Client: My target is a DUF3253 domain-containing protein from Alphaproteobacteria, possibly a single domain of it: MQKQSDNAVIDRTIMALLATLESGKSLDPTLVARQIAGPDEQKWRLVMKPIRARAIALAHDESLVILRKGKPADPDNFKGLYRLGPVE

The starting nanobody is: QVQLVESGGGLVQAGGSLRLSCAASGRIRIGDAMGWFRQAPGKEREFVAAIMRFIDITYYADSVKGRFTISRDNAKNTVYLQMNSLKPEDTAVYYCAALRVRPGRPITVSLVDYWGQGTQVTVSS

Predicted starting complex, target first:
């Protein structure tokens, strides 16, 4: 499976959606999934794990921040619902 | 480290056109942008235009919208500024920049991580 081409699509989609946020807002990762895979939940839910993996990589690159309950989370140690934010 | 090298400046009559180029060496982050600032004599350096490194999102200062177009060639790690309908007020040293962009916030010099050396653009009446 060509993981690098999938990664580029995910990265581009995350960065595009982050770039359109209003100040102080965050991005729901399910919106990233719907943008990539369309509105059918059976399809977009399948990209949620790859999205999470790219979000972690982009956080390490300092291209975004992973947020839990409105606060920055450790990209190597977080569980549950999260959102994506621009770097400050 | 990133190095930025501008070219394409010069003297042009009002109403004319110039195209600036900026070649980058080194790694620019996926979430970062490249762009242009300018500084006229006796004034502070001000934002002109920027384009995101990885996605086709562009930003323009109000004073240049409709006259300037920013573009990039990722294979050459280069950005271009096409300047049309030039006015004497556009006279300045133009600096290439590698910068962060924060959504919903103004683009200012504080976001710039790396600067080029600058290229002079002079627009005569």

Where do they meet?

Consultant: The site covers target helices and neighboring loops. Numbering runs sequentially along each chain, without an antibody scheme. In the binder's CDR1, R27 and R29 form salt bridges with target D61 and E62, I30 rests on L58, and G31 hydrogen-bonds to S63. CDR2 lies against the helix carrying R12, while CDR3 reaches target A19, L21, P86 and V87. All structures and outcomes here come from computation, with no affinity measured.

Client: What does P103F+G104W do? In CDR3, P103 sits against target A19, L21 and P86, and G104 grazes L21 and S23.

Consultant: The calculation disfavors it, and the starting design remains the reference. No reliable binding pose emerges. Two large rings may crowd this turn, though their effects cannot be separated.

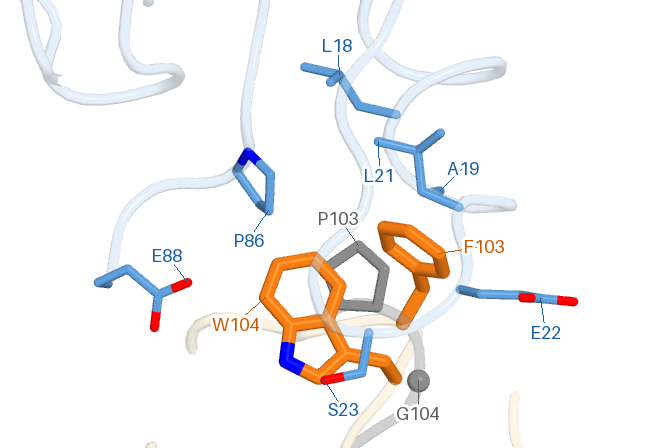
P103F+G104W is overlaid on the earlier pose near target A19, L21, S23 and P86, with old side chains gray, new ones orange and target residues blue. Only one of the repeated predictions is pictured each time, with dashes for its possible hydrogen bonds; the text follows the consensus of the predictions, so the two can differ.

Client: And R29H, in CDR1? The arginine lies against target E62 and makes a salt bridge with it.

Consultant: Computed binding goes down, and the variant's placement is uncertain. Histidine is shorter and mostly uncharged, so it probably cannot sustain that bridge.

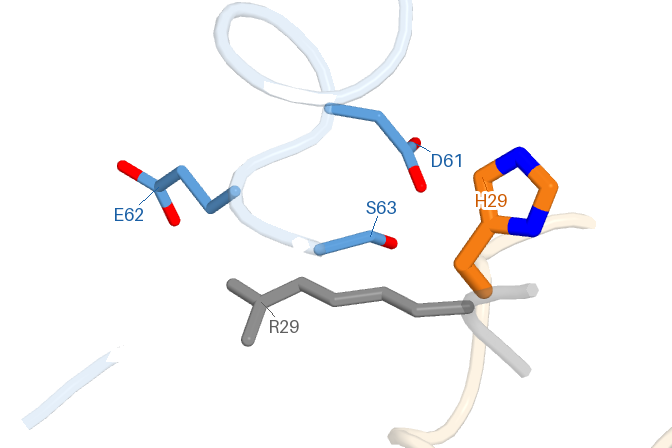
R29H is overlaid on the earlier pose beside target D61, E62 and S63.

Client: What about G104D, where the glycine only brushes target L21 and S23?

Consultant: It is expected to be a weaker binder, with no dependable pose. Aspartate would bring a negative charge close to target E22, which could repel it.

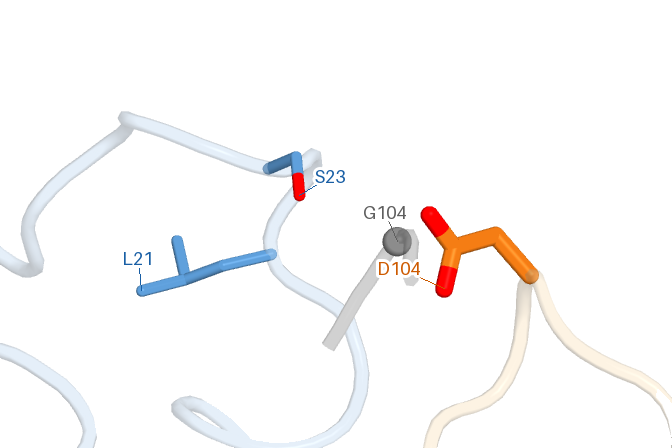
G104D is shown with target L21 and S23.

Client: How does I57V fare? This CDR2 isoleucine has just a glancing contact with target A16 and A19.

Consultant: That is a predicted gain, and it becomes the reference. V57 makes no lasting target contact, while binder R29 now also leans on target D61. Trimming the edge of the interface may let the loops settle differently, but the contacts offer no clear explanation.

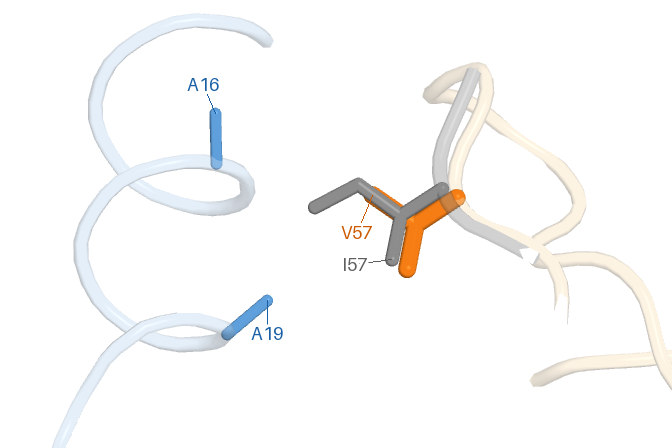
I57V is shown with target A16 and A19.

Client: Then R29K? The arginine now touches target D61 and E62, with its salt bridge to E62.

Consultant: A large predicted loss, without a trustworthy pose. Lysine keeps the positive charge, so charge alone seems insufficient. Arginine's reach and its flat guanidinium group, which can offer paired hydrogen bonds to a carboxylate, may be what matters.

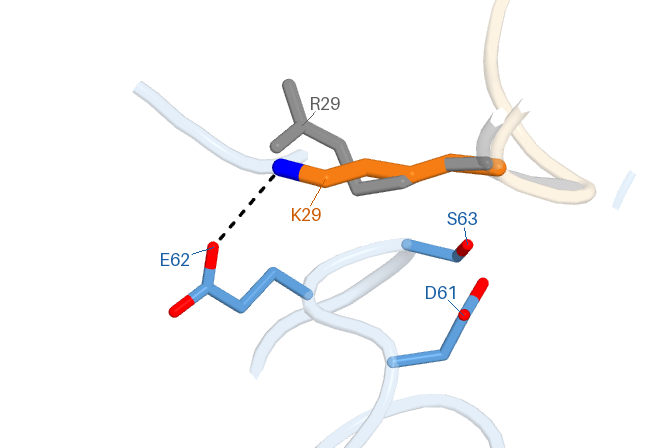
R29K is shown with target D61, E62 and S63.

Client: What happens with F54I? In CDR2, the phenylalanine covers target A8, D11 and R12.

Consultant: The calculation strongly favors it, so the reference now carries I57V+F54I. I54 keeps D11 and R12 and trades A8 for M15. A compact, branched side chain probably fits against the helix and its nonpolar methionine better than a flat ring. The gain comes despite binder R102 losing a hydrogen bond to the backbone of target E88.

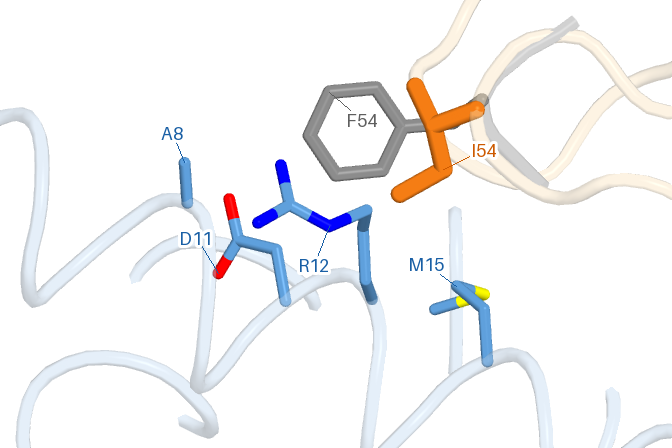
F54I is shown with target A8, D11, R12 and M15.

Client: How about I55E+R102H? I55 nestles against target R12, M15 and A16, while R102 in CDR3 skims V87 and E88.

Consultant: Computed binding falls sharply, and the pose is unresolved. Glutamate might seem a partner for R12, but it would also put a charge against nonpolar M15 and A16. That is a plausible cause, although R102H could contribute.

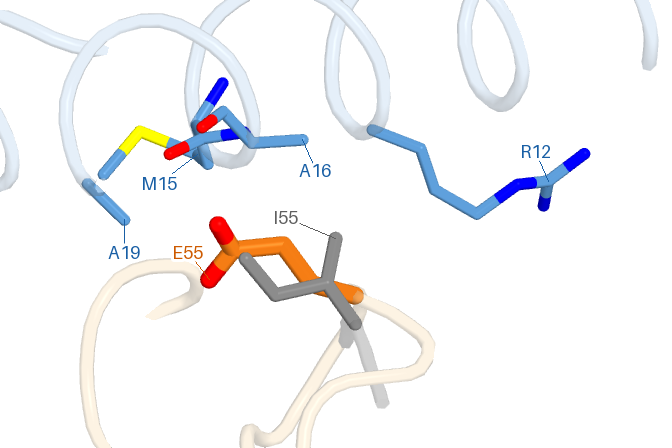
I55E is shown with target R12, M15, A16 and A19.

Client: And R100K+G104S? R100 in CDR3 rests on target V87, and G104 lightly touches L21 and S23.

Consultant: The pair is predicted to be harmless but no real improvement, so the reference stays. K100 still meets V87. S104 hydrogen-bonds to the backbone of L21 and contacts E22 and S23, while binder P103 gains target L18. Added contacts need not raise predicted affinity, though the two mutations might also offset each other.

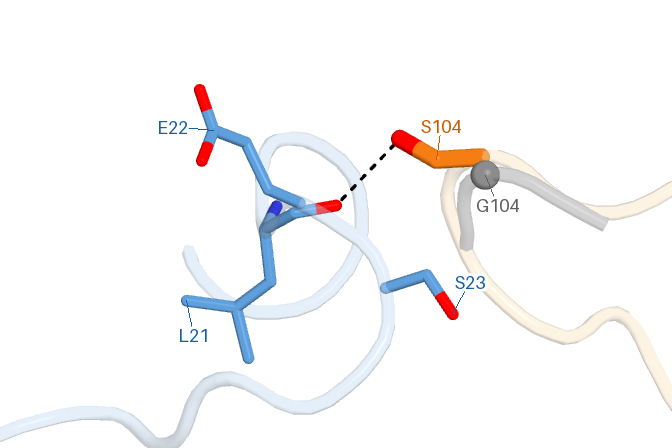
G104S is shown with target L21, E22 and S23.

Client: What of I30F+G104D? I30 lies on target L58, with backbone hydrogen bonds to D61 and S63, and G104 still borders L21 and S23.

Consultant: This is expected to be a much weaker binder, and it has no convincing pose. G104D alone was already disfavored in an earlier background. A ring at position 30 may also displace the backbone from its hydrogen bonds, but this variant cannot establish that.

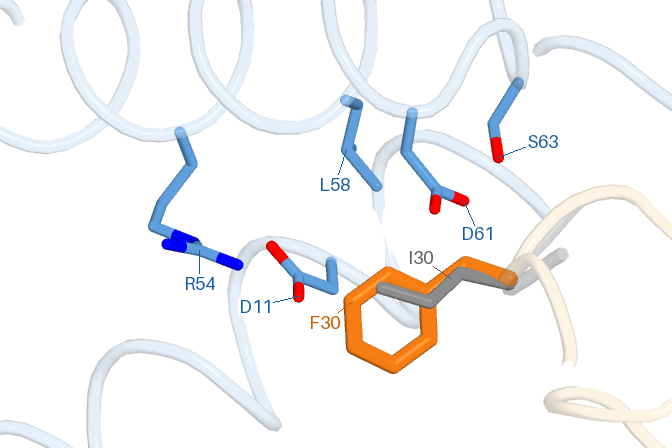
I30F is shown with target D11, R54, L58, D61 and S63.

Client: What about M34I+L99M, in CDR1 and CDR3? Neither original residue is in steady contact with the target.

Consultant: Together they are predicted to be helpful, and they join I57V+F54I in the reference. The new residues make no steady target contact either, so the interface does not explain the gain. They might support the loops from within the nanobody, and neither can be credited alone.

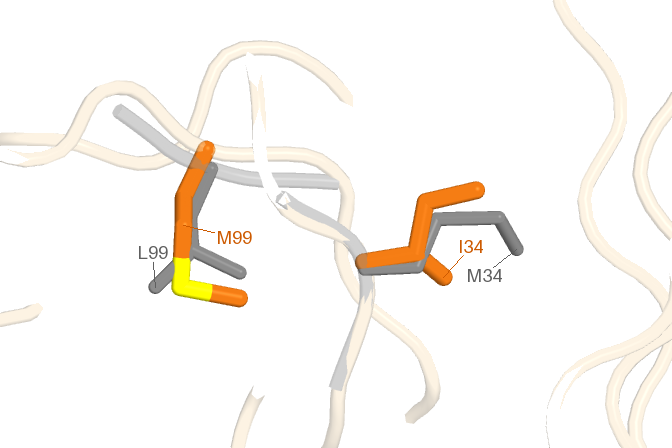
M34I+L99M is shown, with no target residue close enough to draw.

Client: How does R29Y+I55L come out? R29 has its salt bridge to target E62, and I55 sits on R12, M15 and A16.

Consultant: It is heavily disfavored by the calculation, which finds no credible pose. Tyrosine cannot form the salt bridge, and the other replacements of R29 also gave predicted losses. Leucine's different branching may matter too, but its own effect is unknown.

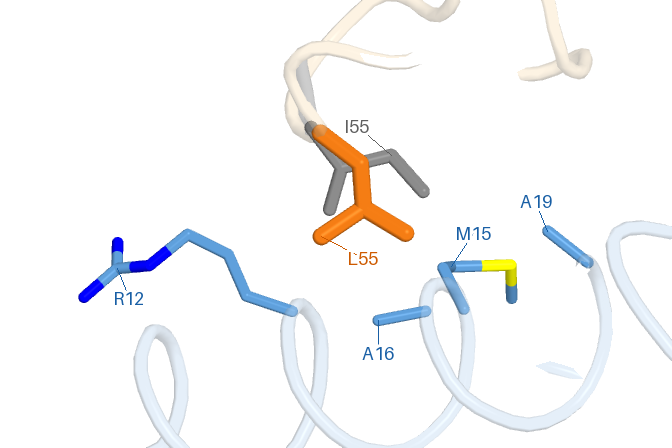
I55L is overlaid on the earlier pose near target R12, M15, A16 and A19.

Client: And I55R alone, at that same contact with target R12, M15 and A16?

Consultant: The predicted loss is large, with no secure placement. This isolates position 55. A long, positive side chain would face R12 and replace the close nonpolar contact with M15 and A16, both of which are likely to be costly.

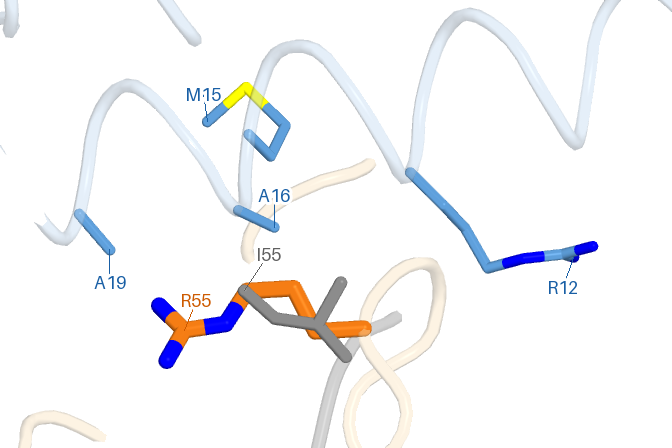
I55R is shown with target R12, M15, A16 and A19.

Client: What does I54Y do to the isoleucine's position against target D11, R12 and M15?

Consultant: Computed binding goes down steeply. Y54 retains only R12, and binder I30 loses its packing against target D61. Taken with the original phenylalanine, this suggests that aromatic rings fit poorly here and miss M15.

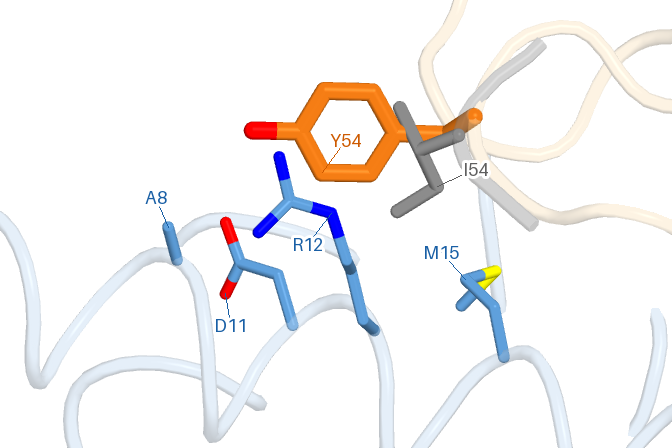
I54Y is shown with target A8, D11, R12 and M15.

Client: What if the same isoleucine, touching target D11, R12 and M15, undergoes I54E?

Consultant: That is predicted to be very harmful. E54 merely grazes R12, and binder I30 again stops pressing against target D61. Nearby D11 may repel the carboxylate, which is also a poor partner for M15. An opposite charge on R12 is apparently no substitute for nonpolar fit.

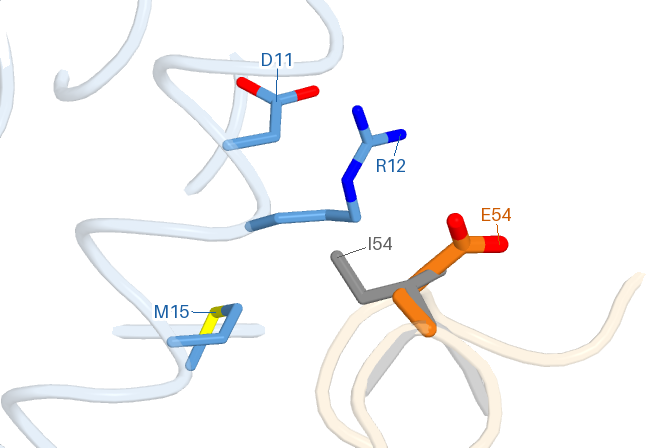
I54E is shown with target D11, R12 and M15.

Client: How about P103R? The proline is tucked against target A19, L21 and P86.

Consultant: Expect a weaker binder. R103 keeps P86 and hydrogen-bonds to the backbone of L21, but loses the packing on A19 and L21. Elsewhere, binder R29 gains a hydrogen bond to the backbone of target D61 but no longer lies against E62. Binder I30 picks up target D11 while losing its D61 packing and S63 hydrogen bond, and binder R102 gains target V87. The long side chain seems to shift the whole nanobody into a less favorable fit.

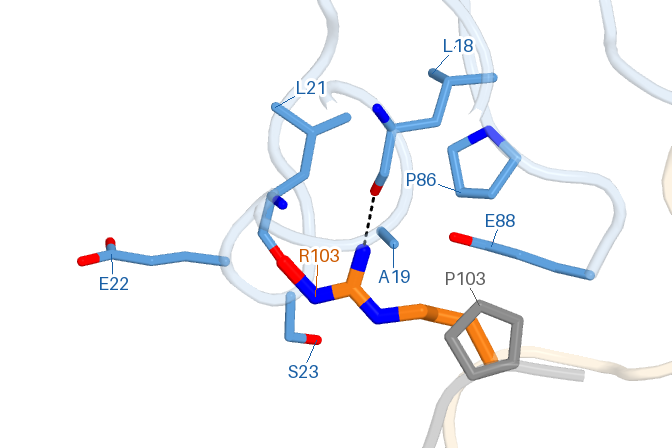
P103R is shown near target A19, L21 and P86, with the old binder overlaid on the new pose.

Client: And P103A, in that spot between target A19, L21 and P86?

Consultant: It gives a predicted loss. A103 has only faint contact with L18, A19, L21 and S23. Since both smaller and larger replacements are disfavored, proline probably supplies the right amount of nonpolar bulk, and its ring may also steady the loop.

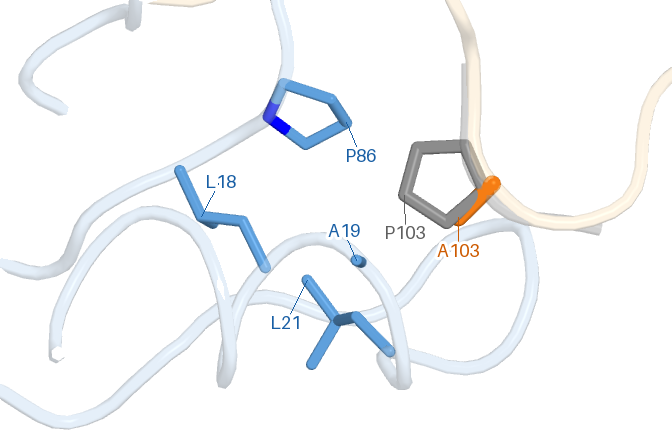
P103A is shown with target L18, A19, L21 and P86.

Client: What about R100F, where the arginine leans on target V87?

Consultant: Computed binding drops substantially. F100 still touches V87, but binder P103 loses target A19. A rigid ring may disturb CDR3 where a flexible, positive side chain does not, which would fit lysine being tolerated alongside G104S.

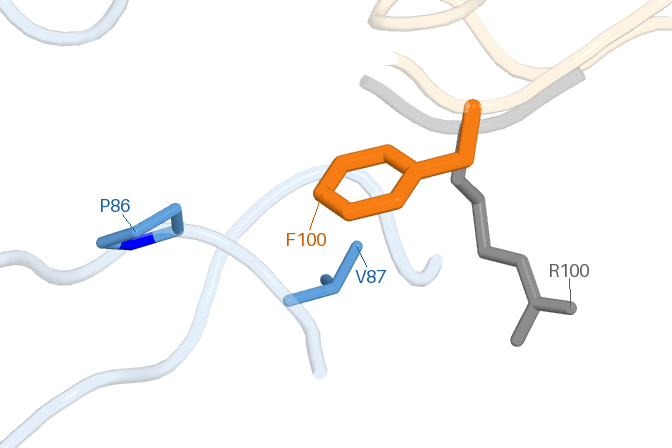
R100F is shown with target P86 and V87.

Client: Which design is best overall?

Consultant: The one carrying M34I+F54I+I57V+L99M. It is expected to be a much stronger binder than the start, and its modelled interface is confident. Its sequence is: QVQLVESGGGLVQAGGSLRLSCAASGRIRIGDAIGWFRQAPGKEREFVAAIMRIIDVTYYADSVKGRFTISRDNAKNTVYLQMNSLKPEDTAVYYCAAMRVRPGRPITVSLVDYWGQGTQVTVSS

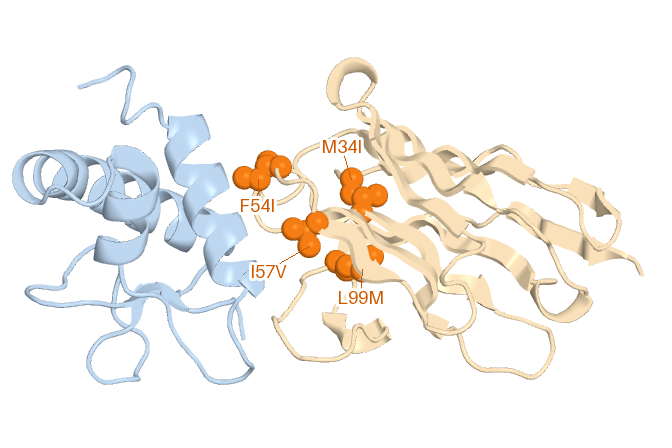
The whole final complex shows the target in pale blue, the binder in pale orange and the side chains that differ from the start as orange spheres.

Client: So what does this target want from a binder?

Consultant: The predictions favor compact nonpolar side chains against the helix bearing target D11, R12, M15 and A16, with isoleucine at binder positions 54 and 55. They favor arginine at 29 for the salt bridge to target E62. Beside it, binder I30 rests on target L58 and D61, and backbone hydrogen bonds from I30 and G31 anchor CDR1 to the D61 to S63 stretch.

In CDR3, they favor proline at 103 against target A19, L21 and P86, a long, flexible, positive residue at 100 over V87, and a small, uncharged one at 104. Binder R102 and R105 add contacts with target E88 and S23. Positions without steady target contact also deserve attention, as I57V and the M34I+L99M pair suggest.

The calculation argues against charge at 54 or 55, aromatic rings at 54 or 100, aspartate at 104, and giving up R29 or P103, even for a substitution as mild as R29K.